# A helical minibinder against an IrrE N-terminal-like domain-containing protein

The starting design was a 67-residue helical minibinder that sat against one short stretch of its target, an IrrE N-terminal-like domain-containing protein. All structures and binding changes described here were computed, not measured at the bench.

Target sequence (possibly a single domain): MNWHPWRSARDDYPHIAIDCTQRLSPGTMGLNGERTIWIHRGLTQAERRCTLTHELLHREMPDADEDTIERETARRLITLPQLVDAFRWLRHPSLPELAEHLWVDEQTAWTRMQHLDPIEVAEIEAATEGDWSWSDVA

Starting design: MTAAERLKAALERDPSLAAFLEEHLKTPPGRSWFLSLPPEEQKEFRAIMAVFSSEEFRRKYEAARRR

The site comprised the target's loop residue D117 and the helix that follows it, from P118 to A126. From binder helix 1, R6 and R13 formed salt bridges with target D117 and E123, respectively. Helix 2 laid L17, F20, L21, H24 and L25 along the target helix, W33 in helix 3 covered target D117 through I119, and F45 in helix 4 met target I119.

Each mutant was made from the baseline, the best design up to that point, and compared with it.

## The target's I119 and its flanking acids

The first substitution, F45W, enlarged the helix 4 ring that rested against target I119. It was predicted to impair binding. W45 still reached I119, but binder L21 lost its contact with that residue, while F20 gained one with target V121. The bulkier indole may have shifted how helix 2 sat.

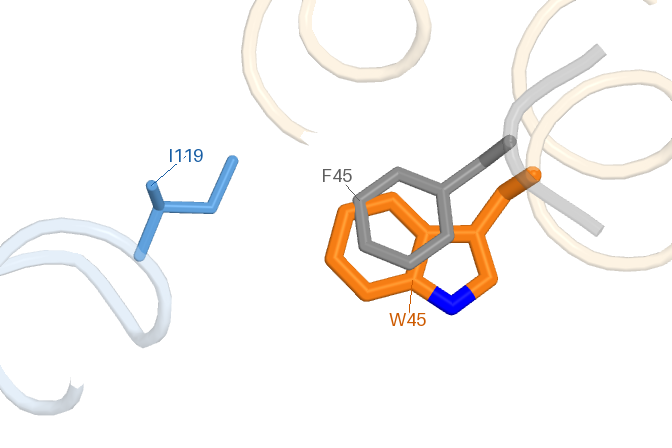
F45W beside target I119, with the old side chain in gray, the new one in orange and the target in blue. The close-ups each come from a single predicted structure, whose polar contacts are dashed; only those that persist from model to model count as bonds in the text.

R13Y placed tyrosine where helix 1 had paired with target E123. The prediction was impaired binding, and the mutant could not be placed reliably on the target. Tyrosine can donate a hydrogen bond but has no positive charge, so losing the salt bridge was the likely cost.

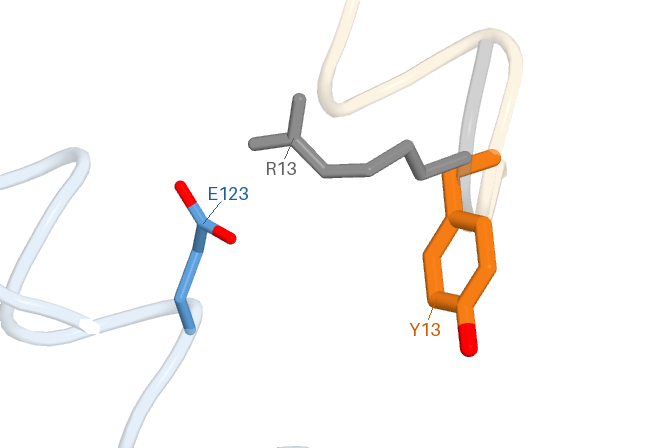
R13Y beside target E123.

In helix 3, W33E exchanged the tryptophan lying over target D117, P118 and I119 for glutamate. This was predicted to impair binding severely, and no dependable binding mode emerged. The substitution removed a broad nonpolar surface and probably also brought a negative charge near D117.

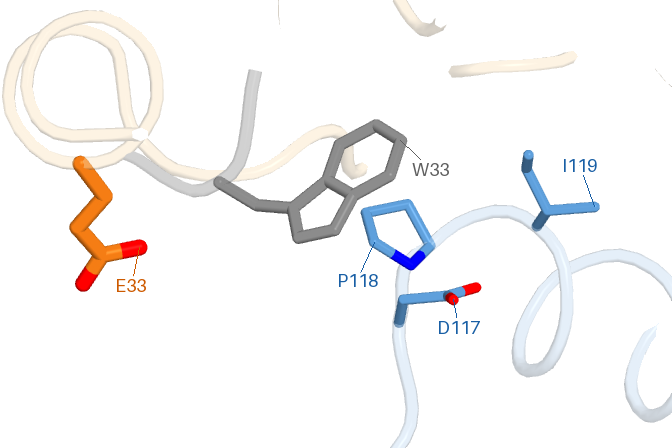
W33E laid onto the baseline's pose, with target D117, P118 and I119.

R6Y replaced the arginine that both paired with target D117 and leaned on I119. The model predicted a large impairment of binding and left the complex's geometry uncertain. Arginine offers a charged tip on a flexible, partly nonpolar stem, a combination that a rigid, neutral ring presumably could not reproduce.

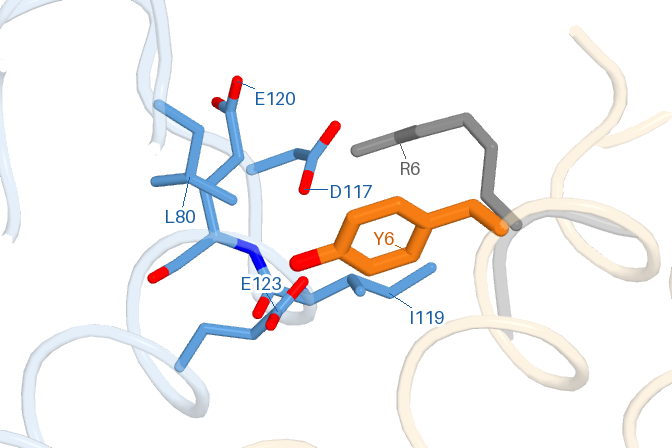
R6Y overlaid on the baseline's pose, with target residues including D117, I119 and E120.

## The target's D117 and P118

L25F and W33L were made together, at a leucine that touched target P118 and the tryptophan that spanned D117 through I119. The pair was predicted to impair binding greatly, with no well-defined placement on the target. A new ring at position 25 apparently did not make up for the missing indole, although the two effects could not be separated.

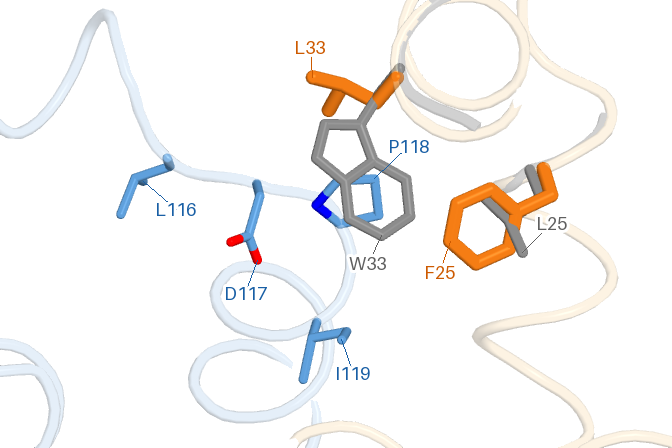
L25F and W33L laid onto the baseline's pose, with target L116, D117, P118 and I119.

W33Y put a smaller aromatic side chain at the position covering target D117, P118 and I119. Binding was predicted to be impaired, and the new contacts were uncertain. The loss was milder than with glutamate, consistent with tyrosine retaining some of the favorable contact that aromatic faces make with proline rings.

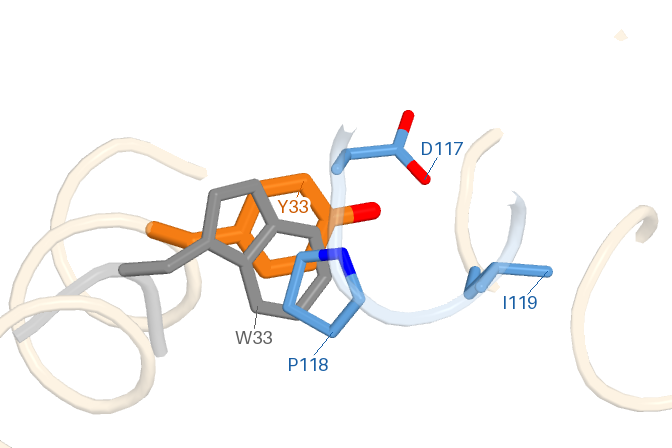
W33Y beside target D117, P118 and I119.

With W33S, the same tryptophan over target D117 through I119 became a small, polar serine. A severe impairment of binding was predicted, without a trustworthy arrangement of the two chains. Because serine is neutral, this suggested that losing the ring was very costly even without charge repulsion.

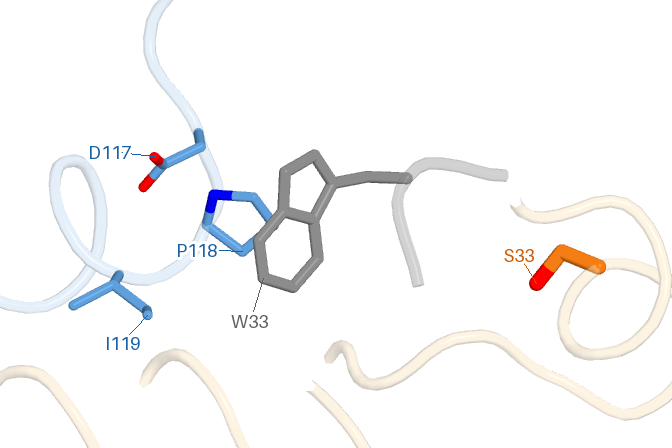
W33S superimposed on the baseline's pose, with target D117, P118 and I119.

R6E reversed the charge of the binder residue that contacted target D117 and I119. It was predicted to impair binding heavily, and the binder's position became uncertain. Glutamate would turn an attractive pair into a repulsive one, with the target's acidic E120 also close by.

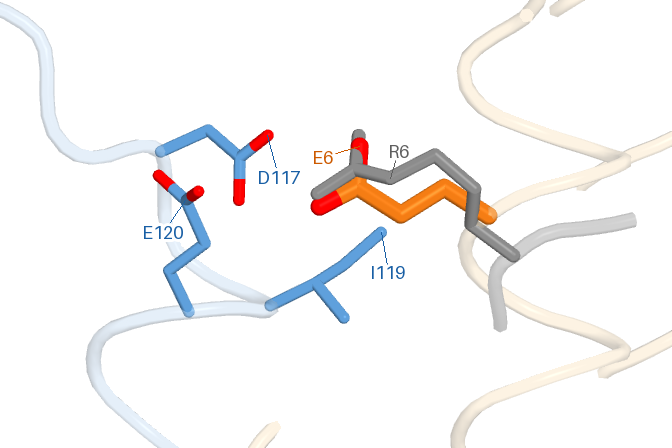
R6E beside target D117, I119 and E120.

In helix 2, H24Q swapped the histidine resting on target P118 for glutamine. This mutant was predicted to improve binding and became the baseline. Q24 only grazed target P118 and V121, while binder F20 gained contact with V121 and L17 traded target E123 for A126. The flexible amide may have let helix 2 settle differently, since its own contacts hardly explained the gain.

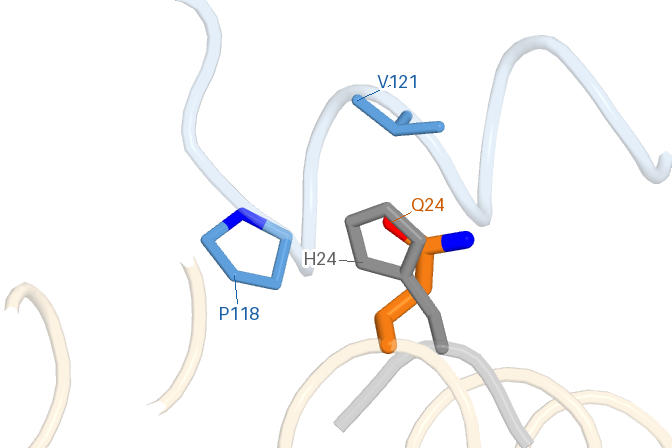
H24Q beside target P118 and V121.

## Along the target helix

R6Y and R13N together replaced the arginine at target D117 and I119 and the one at E123. Relative to the new baseline, they were predicted to impair binding sharply. No reliable complex was obtained, plausibly because neither salt bridge could form. R6Y had been very costly alone, so the share due to R13N was unknown.

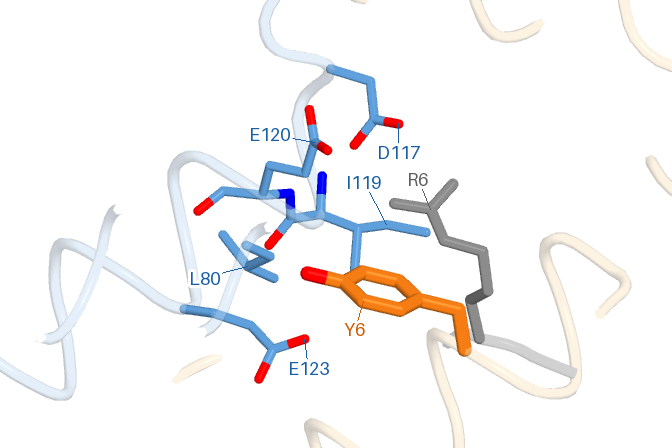
R6Y from the double mutant, laid onto the baseline's pose near target D117, I119, E120 and E123.

The next mutant combined A10H and F20I. In the baseline, A10 touched target E123, and F20 lay against target V121, A122 and E125. The combination was predicted to improve binding, and both substitutions were carried forward. H10 contacted target I119 and E123 and hydrogen-bonded to the latter, while I20 sat on A122, E125 and A126. Binder L17 moved back from target A126 to E123, and Q24 closed onto V121. The added hydrogen bond, a better fit of isoleucine against the small alanines, or both could have been responsible.

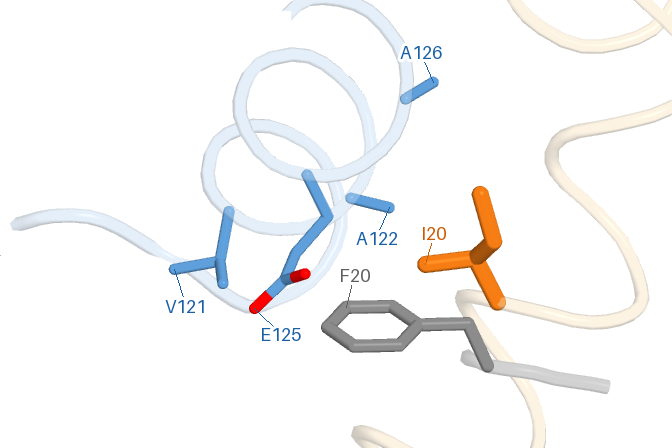
F20I beside target V121, A122, E125 and A126.

L21V with F45W shortened a leucine that contacted target P118 and I119 and enlarged a phenylalanine that by now only brushed I119. Predicted binding was greatly impaired, and the model did not settle on a placement. F45W had been unfavorable alone and may have contributed again, but this mutant did not isolate the valine's effect.

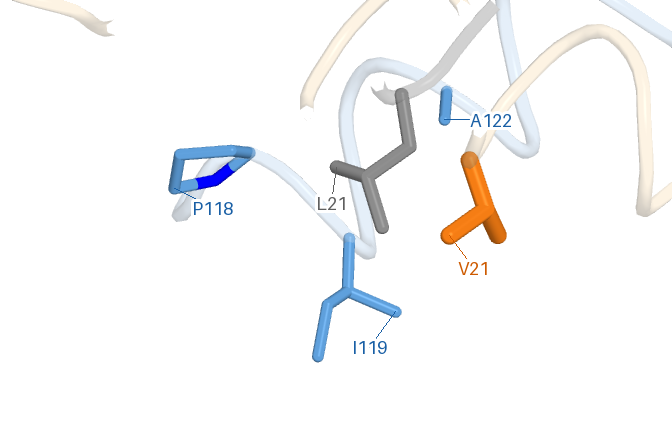
L21V overlaid on the baseline's pose, with target P118, I119 and A122.

R13E and G30E introduced glutamates at the arginine paired with target E123 and at a helix 3 glycine that skimmed P118. Together they were predicted to impair binding severely, leaving the contacts unresolved. E13 probably repelled target E123, and E30 may have crowded P118, though neither was tested alone.

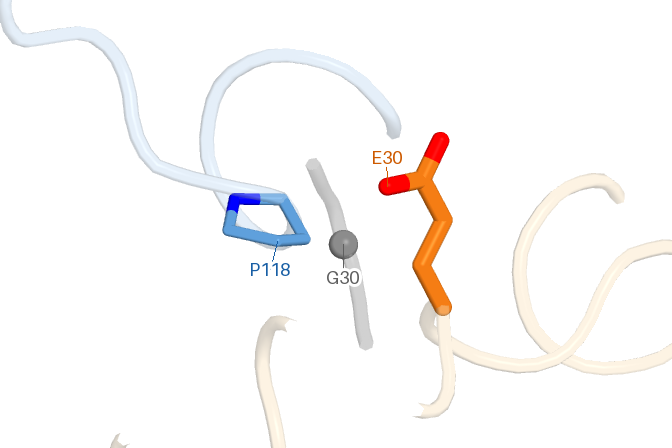
G30E laid onto the baseline's pose, with target P118.

## The helix face and the rim of the interface

L21V was then paired with P29E. L21 lay against target P118 and I119, whereas P29, in helix 3, had no consistent contact with the target. This pair was predicted to improve binding, and both substitutions entered the baseline. V21 only lightly touched target P118, I119 and A122, and E29 found no steady partner. Elsewhere, binder L7 gained target I119, Q24 gained P118, and W33 lost I119. A small reseating of the helices may have helped, but the contacts did not show which substitution mattered. Valine at position 21 was evidently acceptable in this combination.

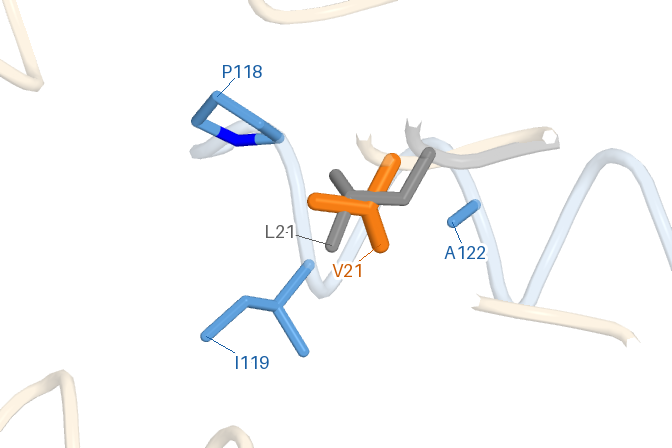
L21V beside target P118, I119 and A122.

E12D shortened an acidic helix 1 side chain that had no persistent target contact. Predicted binding was essentially unchanged, so the baseline kept E12. D12 likewise made no lasting contact, as might be expected for a conservative change outside the interface.

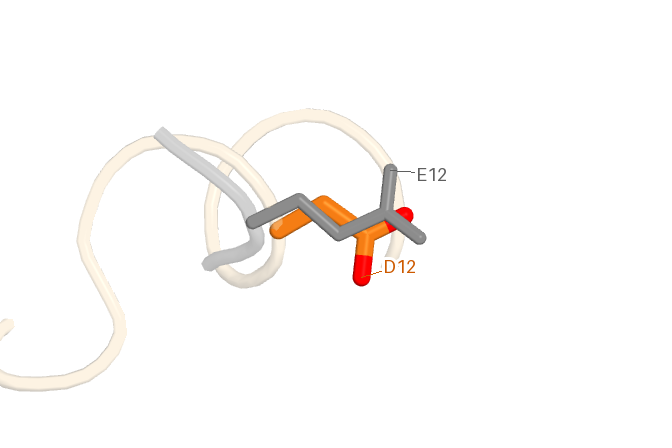
E12D, with no target residue near enough to be drawn.

## The target's acidic residues and their neighbors

R6E was combined with V21L, reversing the charge beside target D117 and I119 and restoring leucine where valine had grazed P118, I119 and A122. The mutant was predicted to impair binding strongly and had no dependable bound arrangement. Repulsion from D117 was a likely cause, given the result for R6E alone, although the reversion could have contributed.

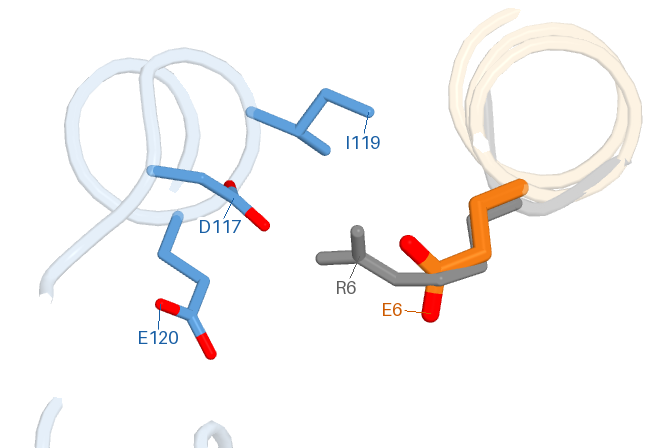
R6E from the double mutant, with target D117, I119 and E120.

I20F and W33F put phenylalanine at two binder positions, the first facing target A122, E125 and A126 and the second facing D117 and P118. A large impairment of binding was predicted. Both new rings nevertheless kept those partners, while target A122 gained contact with binder V21 and Q24 and lost L17. These shifts did not explain the size of the loss. A smaller ring at position 33 fitted the earlier pattern, but I20F may have shared the cost.

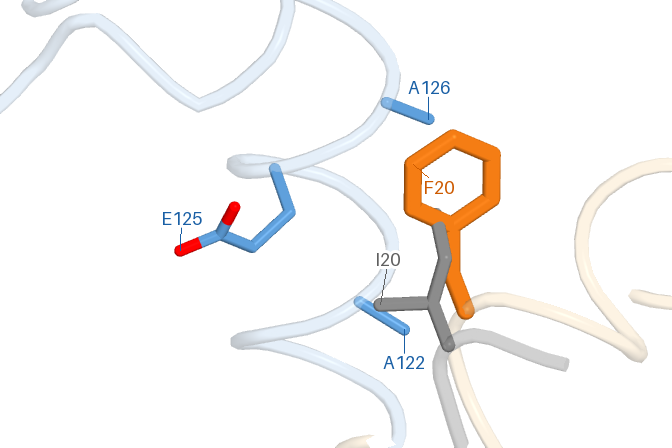
I20F beside target A122, E125 and A126.

R13Y was tried again, replacing the arginine paired with target E123 now that binder H10 also reached that glutamate. It was predicted to impair binding, and R13 was retained. Y13 made no stable contact with the target, suggesting that the histidine's hydrogen bond had not made the salt bridge dispensable.

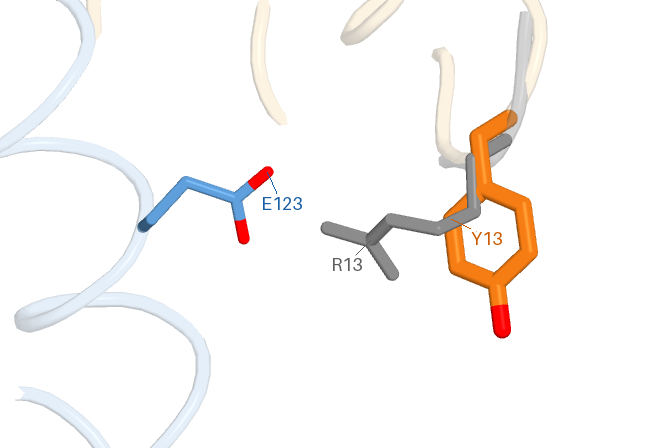
R13Y in the later baseline, with target E123.

## The whole interface

The best design carried A10H, F20I, L21V, H24Q and P29E. Together these were predicted to improve binding greatly over the start, and the interface was modelled with confidence.

Final design: MTAAERLKAHLERDPSLAAIVEEQLKTPEGRSWFLSLPPEEQKEFRAIMAVFSSEEFRRKYEAARRR

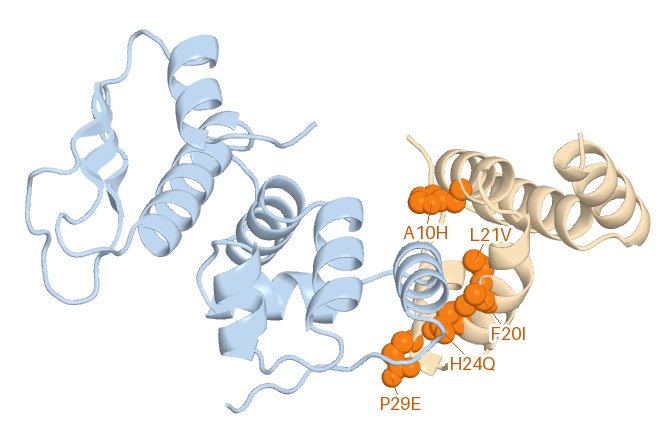
The final complex, with the target in pale blue, the binder in pale orange and the side chains that differ from the start as orange spheres.

The predictions favor a binder that covers the target's nonpolar P118, I119 and A122 and meets the flanking acids with positive charge. That means arginine at binder position 6 for target D117, arginine at 13 for E123, and tryptophan at 33 over D117 and P118. Nonpolar side chains complete the cover, with binder L7 and F45 on target I119, L17 on A122, and L25 on P118.

They also favor glutamine at binder position 24, histidine at 10 together with isoleucine at 20, and valine at 21 together with glutamate at 29, with those four supported only as pairs. They argue against replacing either arginine with a neutral or acidic residue, enlarging F45 to tryptophan, or shrinking W33, especially to a nonaromatic side chain.